Designing a nanobody against a Burkholderiaceae glutaredoxin

A surface that mixes acidic, basic and nonpolar groups poses an awkward chemical problem: a charge placed to attract one residue may repel its neighbour, and every polar group buried needs a substitute for the water it loses. The target here, a glutaredoxin from Burkholderiaceae, presented such a surface. All structures and outcomes below were predicted by computation, and none was measured in an experiment.

Target sequence: MFTLYGRGWCHLCDDMRDALAPVAAEFGVAVDYIDIDTDAALVARYDEDVPVLLLDGAEVCRHRFDDARVRDALAARR

Starting nanobody: QVQLVESGGGLVQVGGSLRLSCVVSGSISSGYAIGWYRQAPGKRREMVADIYSGGATMYAGSVKGRFTISRDNAKKTSYLQMNNVKPEDTGVYYCRLRSRGSYWGQGTQVTVSS

Folding the sequences together gives this model.
């Protein structure tokens, strides 16, 4: 499962969602999008770092979608 | 030139269901995302769901399993099916189109009452 930490008013977060969605659908992997502003602990951890993309709890990339790293991580799951 | 009009908002009981509609008028490029966002009083506007022109969908964790986004391309309409609603789902729901630009509807109020 992907976890994507983001927030509103965040162009890079929009870009990450837009890039991830077709890849996640291609591999049949669910995405949990979490707005960090809903949780003070998440703000404390990720405030200046969003978007942050995890696969099965392990960070794959942040700030900008890295197609090669994402696809490598998906391949390693098998 | 692109306009979005939301409808379907209103009062709904906790645990109930409501369906929102977003009608898009004007010309849309081939690559796009239609999303639903919501804003409760005193809070920032947050993403709820996206549907992409290729059919992919994405949901906020707080609504996953309860809400479903869909699209009828013939009617140029996106739907947000809200099931098992909770008090925290109360807010103004906005439709947003991301294409060459970003366009917003005027919003429709959803109020969840016990």
């Amino acid at each position: 499962m992907f976890t994507l930490y983001g927030r509103g008013w965040c162009h890079l977060c929009d870009d990450m969602r837009d890039a991830l969605a077709p890849v996640a659908a291609e591999f049949g992997v669910a995405v949990d999008y979490i707005d960090i502003d809903t949780d003070a602990a998440l703000v404390a951890r990720y405030d200046e770092d969003v978007p942050v993309l995890l696969l099965d709890g392990a960070e794959v990339c942040r700030h900008r979608f890295d197609d090669a790293r994402v696809r490598d991580a998906l391949a390693a799951r098998r | 030139q692109v306009q979005l009009v939301e409808s379907g908002g209103g009062l709904v009981q906790v645990g109930g269901s409501l369906r929102l509609s977003c009608v898009v008028s004007g010309s849309i490029s081939s690559g796009y995302a239609i999303g639903w966002y919501r804003q409760a009083p005193g809070k920032r506007r947050e993403m709820v769901a996206d549907i992409y022109s290729g059919g992919a969908t994405m949901y906020a964790g707080s609504v996953k399993g309860r809400f479903t986004i869909s699209r009828d391309n013939a009617k140029k309409t996106s739907y947000l099916q809200m099931n098992n609603v909770k008090p925290e789902d109360t807010g103004v729901y906005y439709c947003r189109l991301r294409s060459r630009g970003s366009y917003w509807g005027q919003g429709t109020q959803v109020t969840v009452s016990s």

Residues are numbered sequentially along each chain, without an antibody numbering scheme. A target helix carried Asp14, Arg17 and Asp18, followed by Ala21, Ala24 and Ala25, beside a strand bearing Val31 and Tyr33. The starting binder formed salt bridges from Asp50 in its CDR2 loop to target Arg17, and from Arg96 and Arg98 in CDR3 to target Asp14 and Asp18, respectively. Each variant was made from, and compared with, the best design so far.

D50E + Y52K scored far below the starting design. Binder Asp50 had paired with target Arg17, while binder Tyr52 had hydrogen-bonded to target Asp18 and rested against Ala21. The variant could not be placed reliably on the target. Losing the aromatic ring was a plausible cause, but the two replacements were not separated.

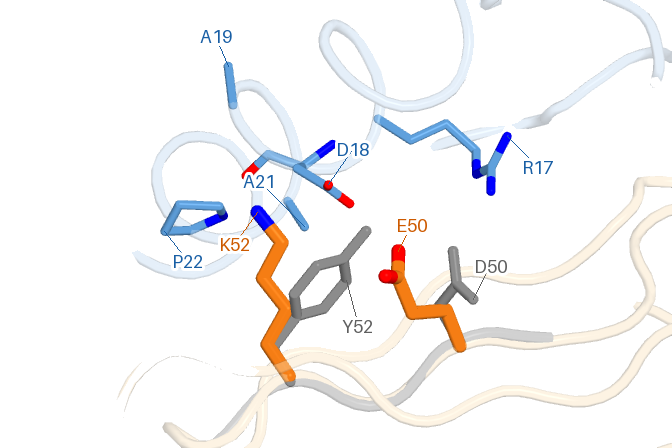
D50E + Y52K laid onto the earlier pose near target Arg17, Asp18 and Ala21, with old side chains gray, new ones orange and target residues blue. Throughout, dashed lines are the polar contacts of just the one model drawn; the text counts only contacts that most of the models share.

R98K was predicted to bind far worse. Binder Arg98 had bridged to target Asp18 and lain against Asp14, and with lysine no dependable complex emerged. Lysine keeps the charge but lacks arginine's reach and broad guanidinium group, so charge alone was apparently insufficient in this setting.

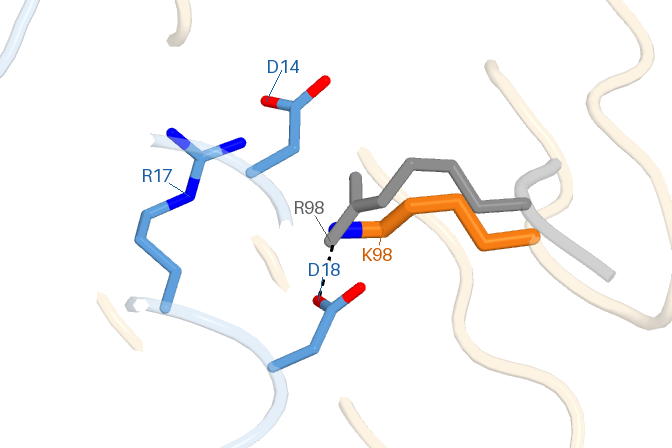
R98K beside target Asp14, Arg17 and Asp18.

D50E + R98K scored about level with the starting design, which was retained. Binder Glu50 bridged to and lay against target Arg17, though near the acidic Asp14 and Asp18, and binder Lys98 bridged to target Asp18. Binder Tyr52 lost its hydrogen bond, while Tyr59 gained a backbone one to target Tyr33. The longer acid thus offset the lysine replacement, perhaps because neighbouring salt bridges need compatible lengths.

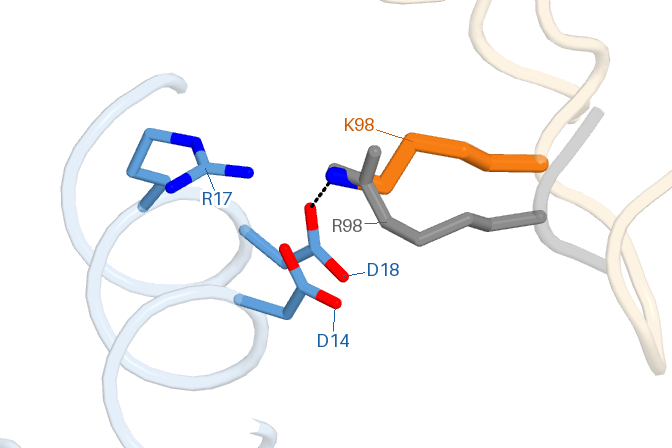
R98K in the double variant, with target Asp14, Arg17 and Asp18.

Y52F was predicted to be harmless, but offered no gain and was not kept. Binder Phe52 gave up the hydrogen bond to target Asp18 while covering Arg17, Asp18 and Ala21, and binder Tyr59 again gained its backbone bond to target Tyr33. The ring appeared to matter more than its hydroxyl.

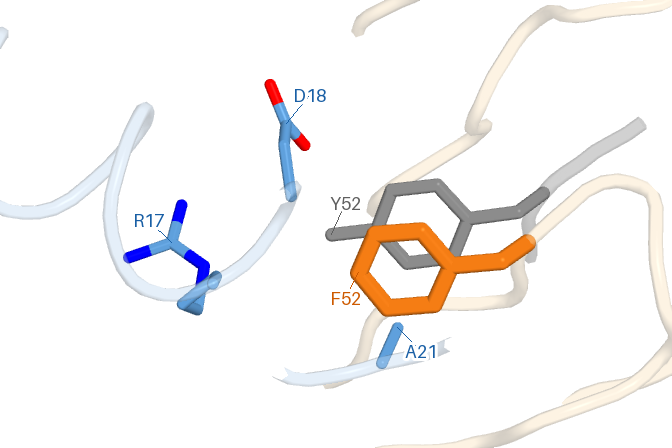
Y52F against target Arg17, Asp18 and Ala21.

D50N + A56Y + Y59L scored far below the starting design. In the binder, Asp50 had paired with target Arg17, Ala56 had touched target Ala21, and Tyr59 had only grazed the target strand. The new contacts were uncertain. Asparagine cannot form a salt bridge, which made it a suspect, although any of the three could have contributed.

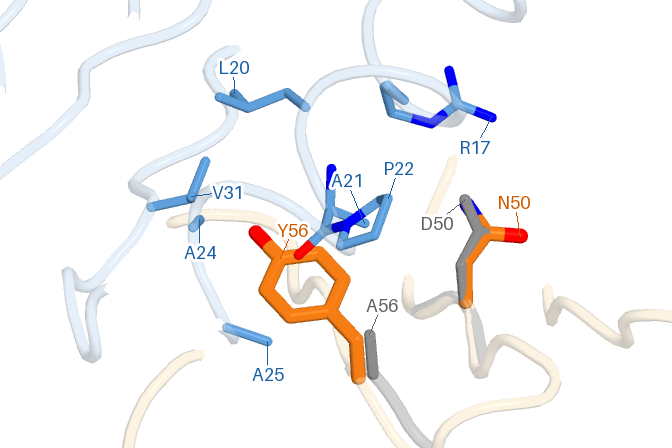
D50N and A56Y laid onto the earlier pose near target Arg17, Ala21 and Val31.

R98I was predicted to be very harmful, and yielded no credible binding arrangement. Isoleucine is short, branched and uncharged, so it probably left target Asp18 without the ionic partner that binder Arg98 had supplied.

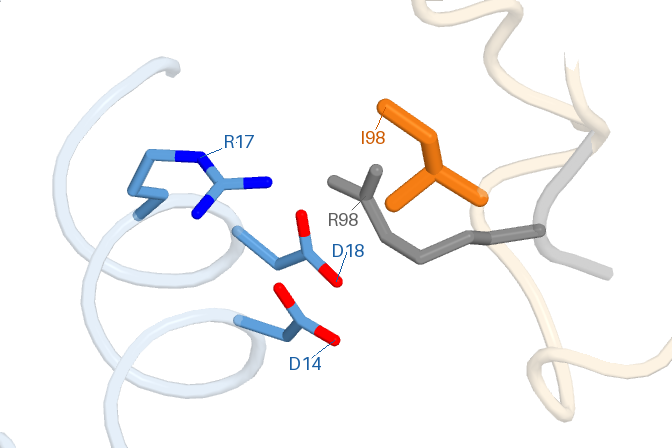
R98I overlaid on the earlier pose beside target Asp14, Arg17 and Asp18.

Y32F + D50E + R98K scored above the starting design and became the best design so far. In CDR1, binder Tyr32 had made no steady contact, whereas Phe32 settled against target Asp18. Binder Glu50 and Lys98 bridged to target Arg17 and Asp18 as before. Since that pair alone had made no difference, the gain could be traced to Y32F in this background. Removing the hydroxyl may have let the ring approach without burying a polar group.

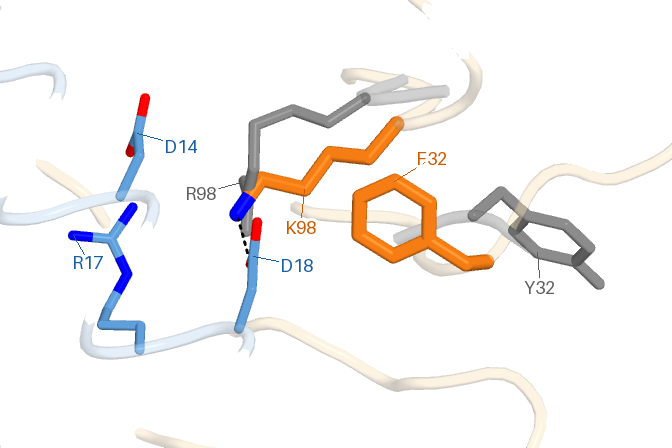
Y32F and R98K with target Asp14, Arg17 and Asp18.

M58I was predicted to bind better and was carried forward. In CDR2, binder Met58 had touched target Arg17, Ala21, Val31 and Tyr33. Isoleucine kept all but the Tyr33 contact, and binder Gly61 gained a backbone hydrogen bond to target Asp32. A stiffer, more compact side chain may have seated this stretch more closely against the strand.

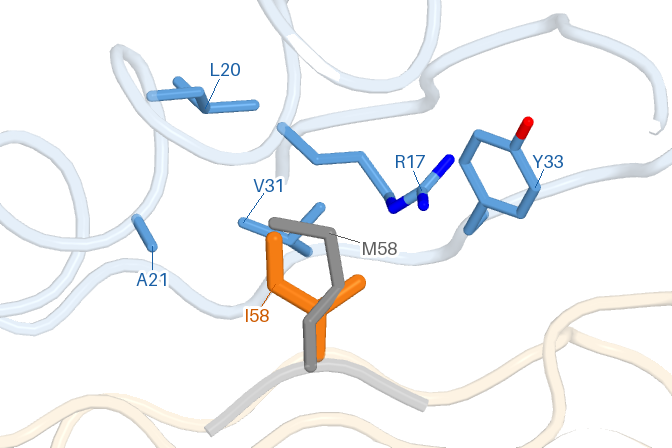
M58I among target Arg17, Ala21, Val31 and Tyr33.

F32H + I58L + Y59W scored far below the best design so far. The replacements altered binder Phe32 against target Asp18, binder Ile58 between helix and strand, and binder Tyr59, whose backbone by now bonded to target Tyr33. Polarity, branching and bulk changed together, and without a trustworthy structure their effects could not be distinguished.

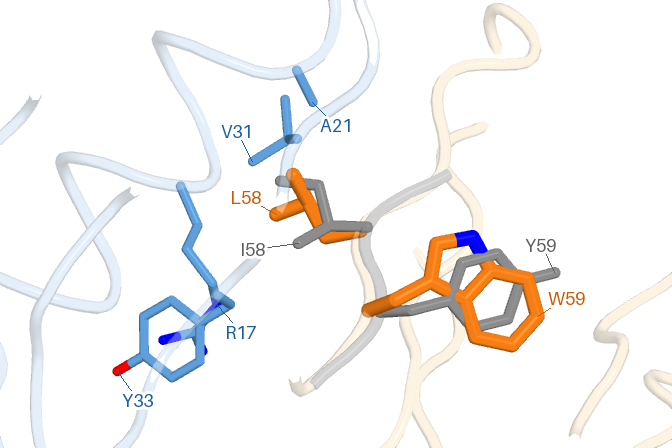
I58L and Y59W laid onto the earlier pose near target Arg17, Ala21, Val31 and Tyr33.

F32L + A56L was predicted to bind much worse. Binder Leu32 still touched target Asp18, and binder Leu56 reached target Val31 as well as Ala21. Elsewhere, binder Tyr37 lost its hydrogen bond to target Arg17, binder Ile58 left target Ala21, and the framework residues Glu46 and Met47 met target Gly8. This suggested a shifted binder, whose added contacts did not amount to a better fit.

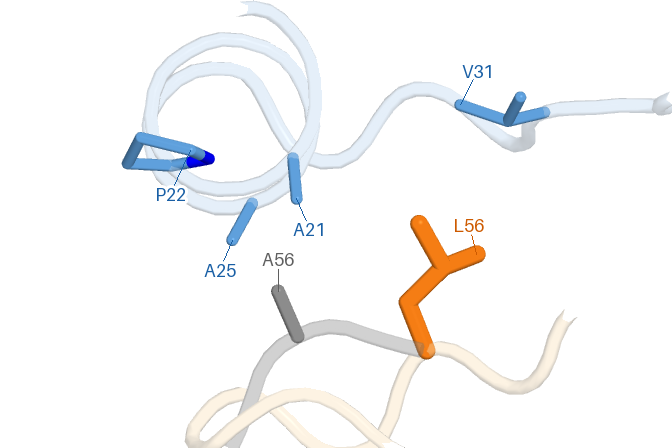
A56L near target Ala21, Ala25 and Val31.

S30R + A56Y + K98I also scored far lower, with no well-defined complex. Binder Ser30 had lacked a steady contact and Ala56 had touched target Ala21, but binder Lys98 had supplied a salt bridge to target Asp18. Given the earlier R98I result, losing that charge was the likeliest explanation.

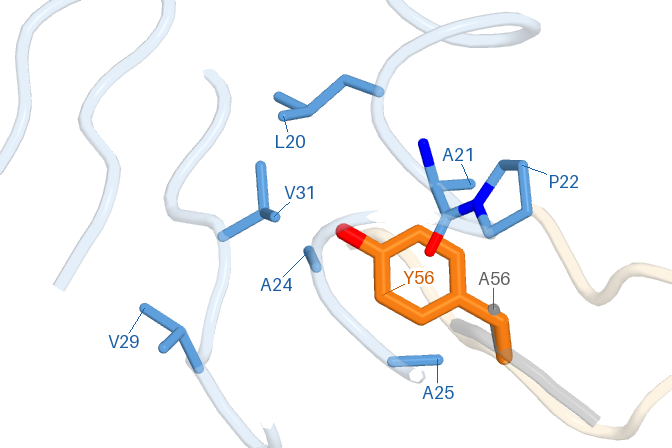
A56Y overlaid on the earlier pose near target Ala21, Ala24, Ala25 and Val31.

Y52D + Y59V was predicted to be strongly harmful, and its binding geometry remained unresolved. At binder position 52, aspartate removed the ring and would have put a negative charge beside target Asp18. Repulsion was a reasonable inference, although the loss of binder Tyr59 beside the strand might also have mattered.

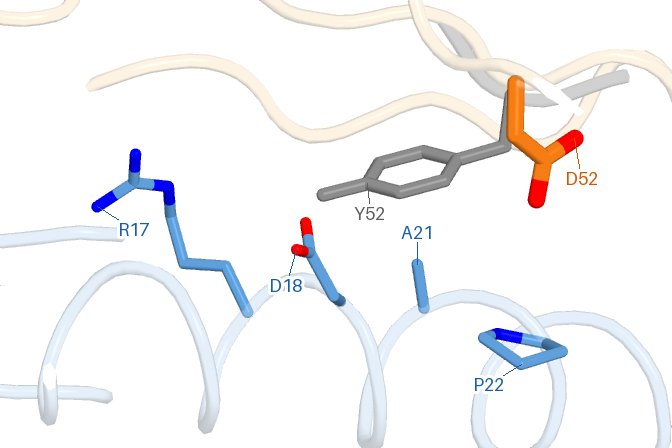
Y52D laid onto the earlier pose beside target Arg17, Asp18 and Ala21.

A56Y + Y59L scored above the best design so far and took its place. Where binder Ala56 had touched only target Ala21, Tyr56 spread over target Ala21, Ala24, Ala25 and Val31 and hydrogen-bonded to the backbone of Val29 and Val31. Small alanines leave room for a ring, and exposed backbone can satisfy its hydroxyl. Binder Leu59 scarcely reached the strand and lost the backbone bond to target Tyr33. Binder Tyr37 also lost its bond to target Arg17, and binder Ile58 withdrew from the helix.

The new tyrosine probably outweighed these losses, although the pair was tested together. Both replacements had appeared earlier alongside D50N, which cast further suspicion on the asparagine, with the caution that the background had since changed.

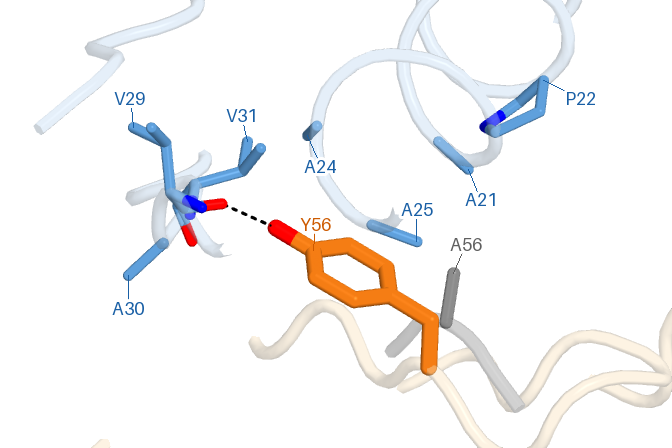
A56Y with target Ala21, Ala24, Ala25, Val29 and Val31.

With Y52V, the nanobody was predicted to bind far worse and had no reliable placement. Binder Tyr52 had covered target Asp18 and Ala21 and hydrogen-bonded to the former. Because phenylalanine had earlier been tolerated without that bond, valine most likely lacked the necessary reach and flat surface.

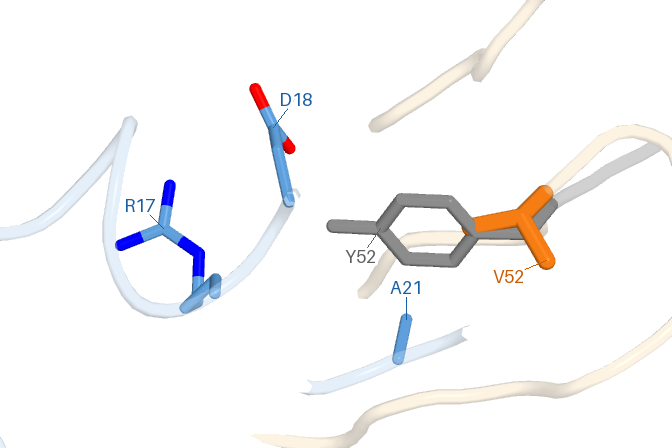
Y52V overlaid on the earlier pose near target Arg17, Asp18 and Ala21.

L59V scored about the same, so leucine stayed. Either binder side chain only brushed target Val31 and Tyr33, consistent with a position where exchanging one aliphatic residue for another changed little.

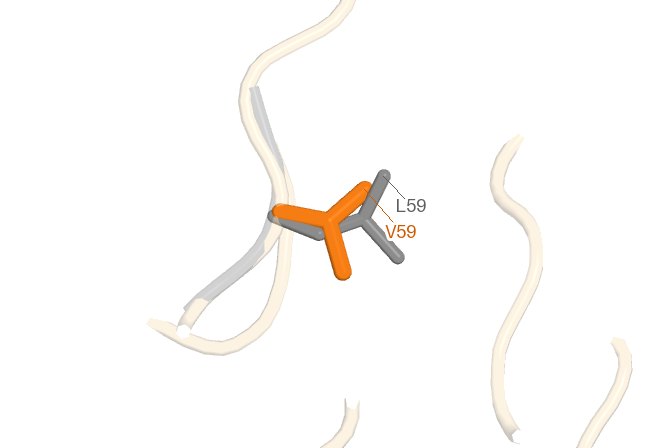
L59V, with no target residue close enough to be drawn.

Y52K + R96Y + K98N was predicted to be very harmful. It removed the ring of binder Tyr52 and both CDR3 charges that had paired with target Asp14 and Asp18. No convincing complex resulted, and the separate importance of binder Arg96 could not be judged.

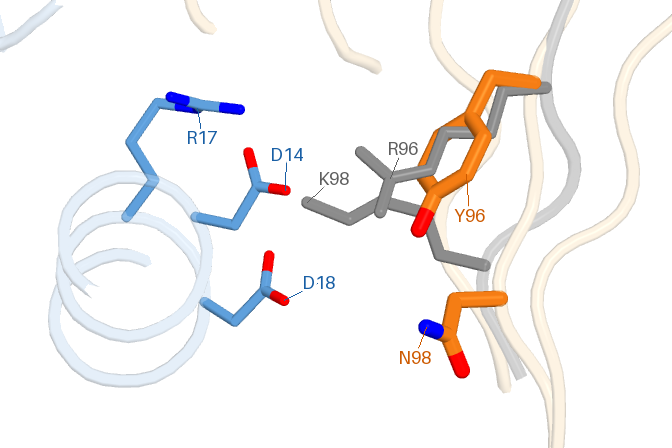
R96Y and K98N laid onto the earlier pose beside target Asp14, Arg17 and Asp18.

Y56S scored far below the best design so far and could not be positioned with confidence. Serine kept a hydroxyl, but was presumably too short to cover the target's alanines or reach the backbone of Val29 and Val31. Alanine had sufficed at binder position 56 in earlier designs, so the interface may have come to depend on tyrosine once other contacts were lost.

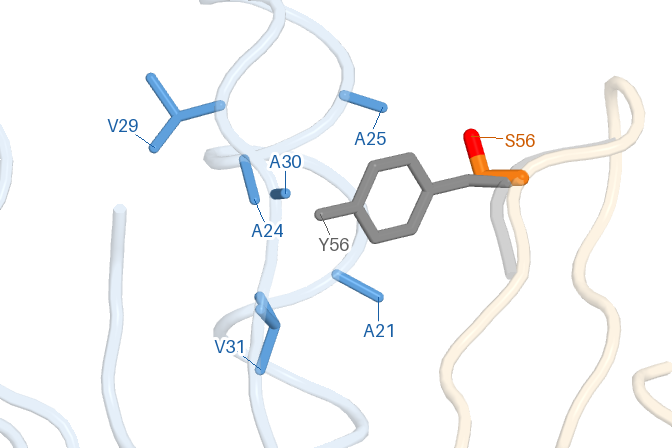
Y56S overlaid on the earlier pose near target Ala21, Ala24, Ala25, Val29 and Val31.

Much worse binding was predicted for E50V + Y56G. Valine could not reproduce the salt bridge from binder Glu50 to target Arg17, and glycine offered no side chain to the alanine patch. Either loss might have explained why no settled arrangement was found.

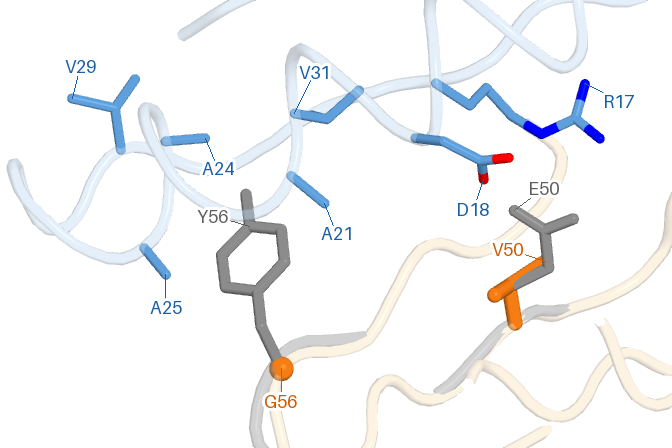
E50V + Y56G laid onto the earlier pose near target Arg17, Ala21, Ala25 and Val31.

E50V + L59A scored far lower as well, again without a dependable structure. Binder Tyr56 remained this time, and Leu59 had made little contact, so the missing acid opposite target Arg17 was the more probable cause. Alanine at binder position 59, however, was never tested alone.

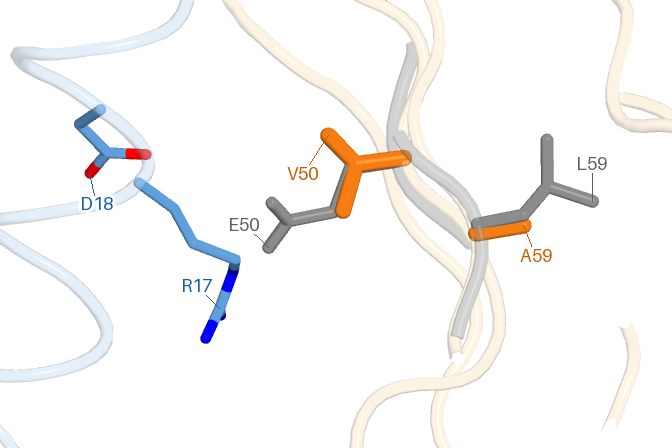
E50V + L59A overlaid on the earlier pose beside target Arg17 and Asp18.

The best design overall carried Y32F + D50E + A56Y + M58I + Y59L + R98K. It scored far above the starting nanobody, and its interface was predicted with confidence.

Final sequence: QVQLVESGGGLVQVGGSLRLSCVVSGSISSGFAIGWYRQAPGKRREMVAEIYSGGYTILAGSVKGRFTISRDNAKKTSYLQMNNVKPEDTGVYYCRLKSRGSYWGQGTQVTVSS

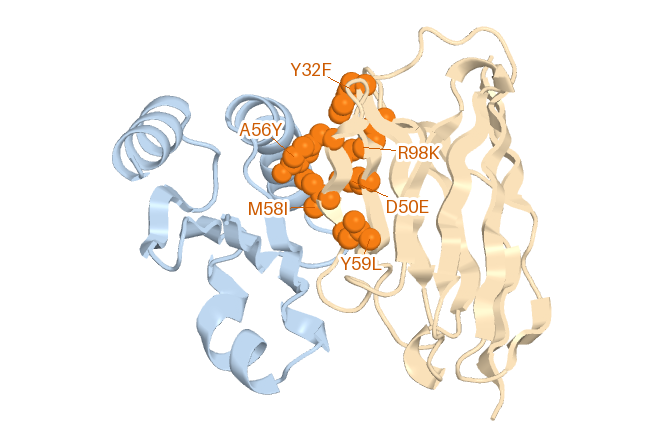
The whole final complex, with the target pale blue, the binder pale orange and side chains that differ from the start as orange spheres.

Taken together, the predictions favored a binder that answered the helix charge by charge: an acid at position 50 for target Arg17, and bases at 96 and 98 for target Asp14 and Asp18, though the case for binder Arg96 rested mainly on its contact. Lysine served at 98 only alongside Glu50. Around those charges, they favored phenylalanine at binder position 32 and an aromatic ring at 52, whose hydroxyl was dispensable.

Toward the nonpolar end of the site, they favored binder Tyr56 over the target's alanines, its hydroxyl reaching the backbone, and binder Ile58 against target Val31. Binder position 59 accepted leucine or valine, while framework Met47 lay against target Arg17 and Tyr33 and the backbone of binder Gly61 bonded to that tyrosine's backbone. The changes to avoid in the binder were neutralizing position 50 or 98, putting a small or charged residue at 52, and shrinking Tyr56 once the interface had formed around it.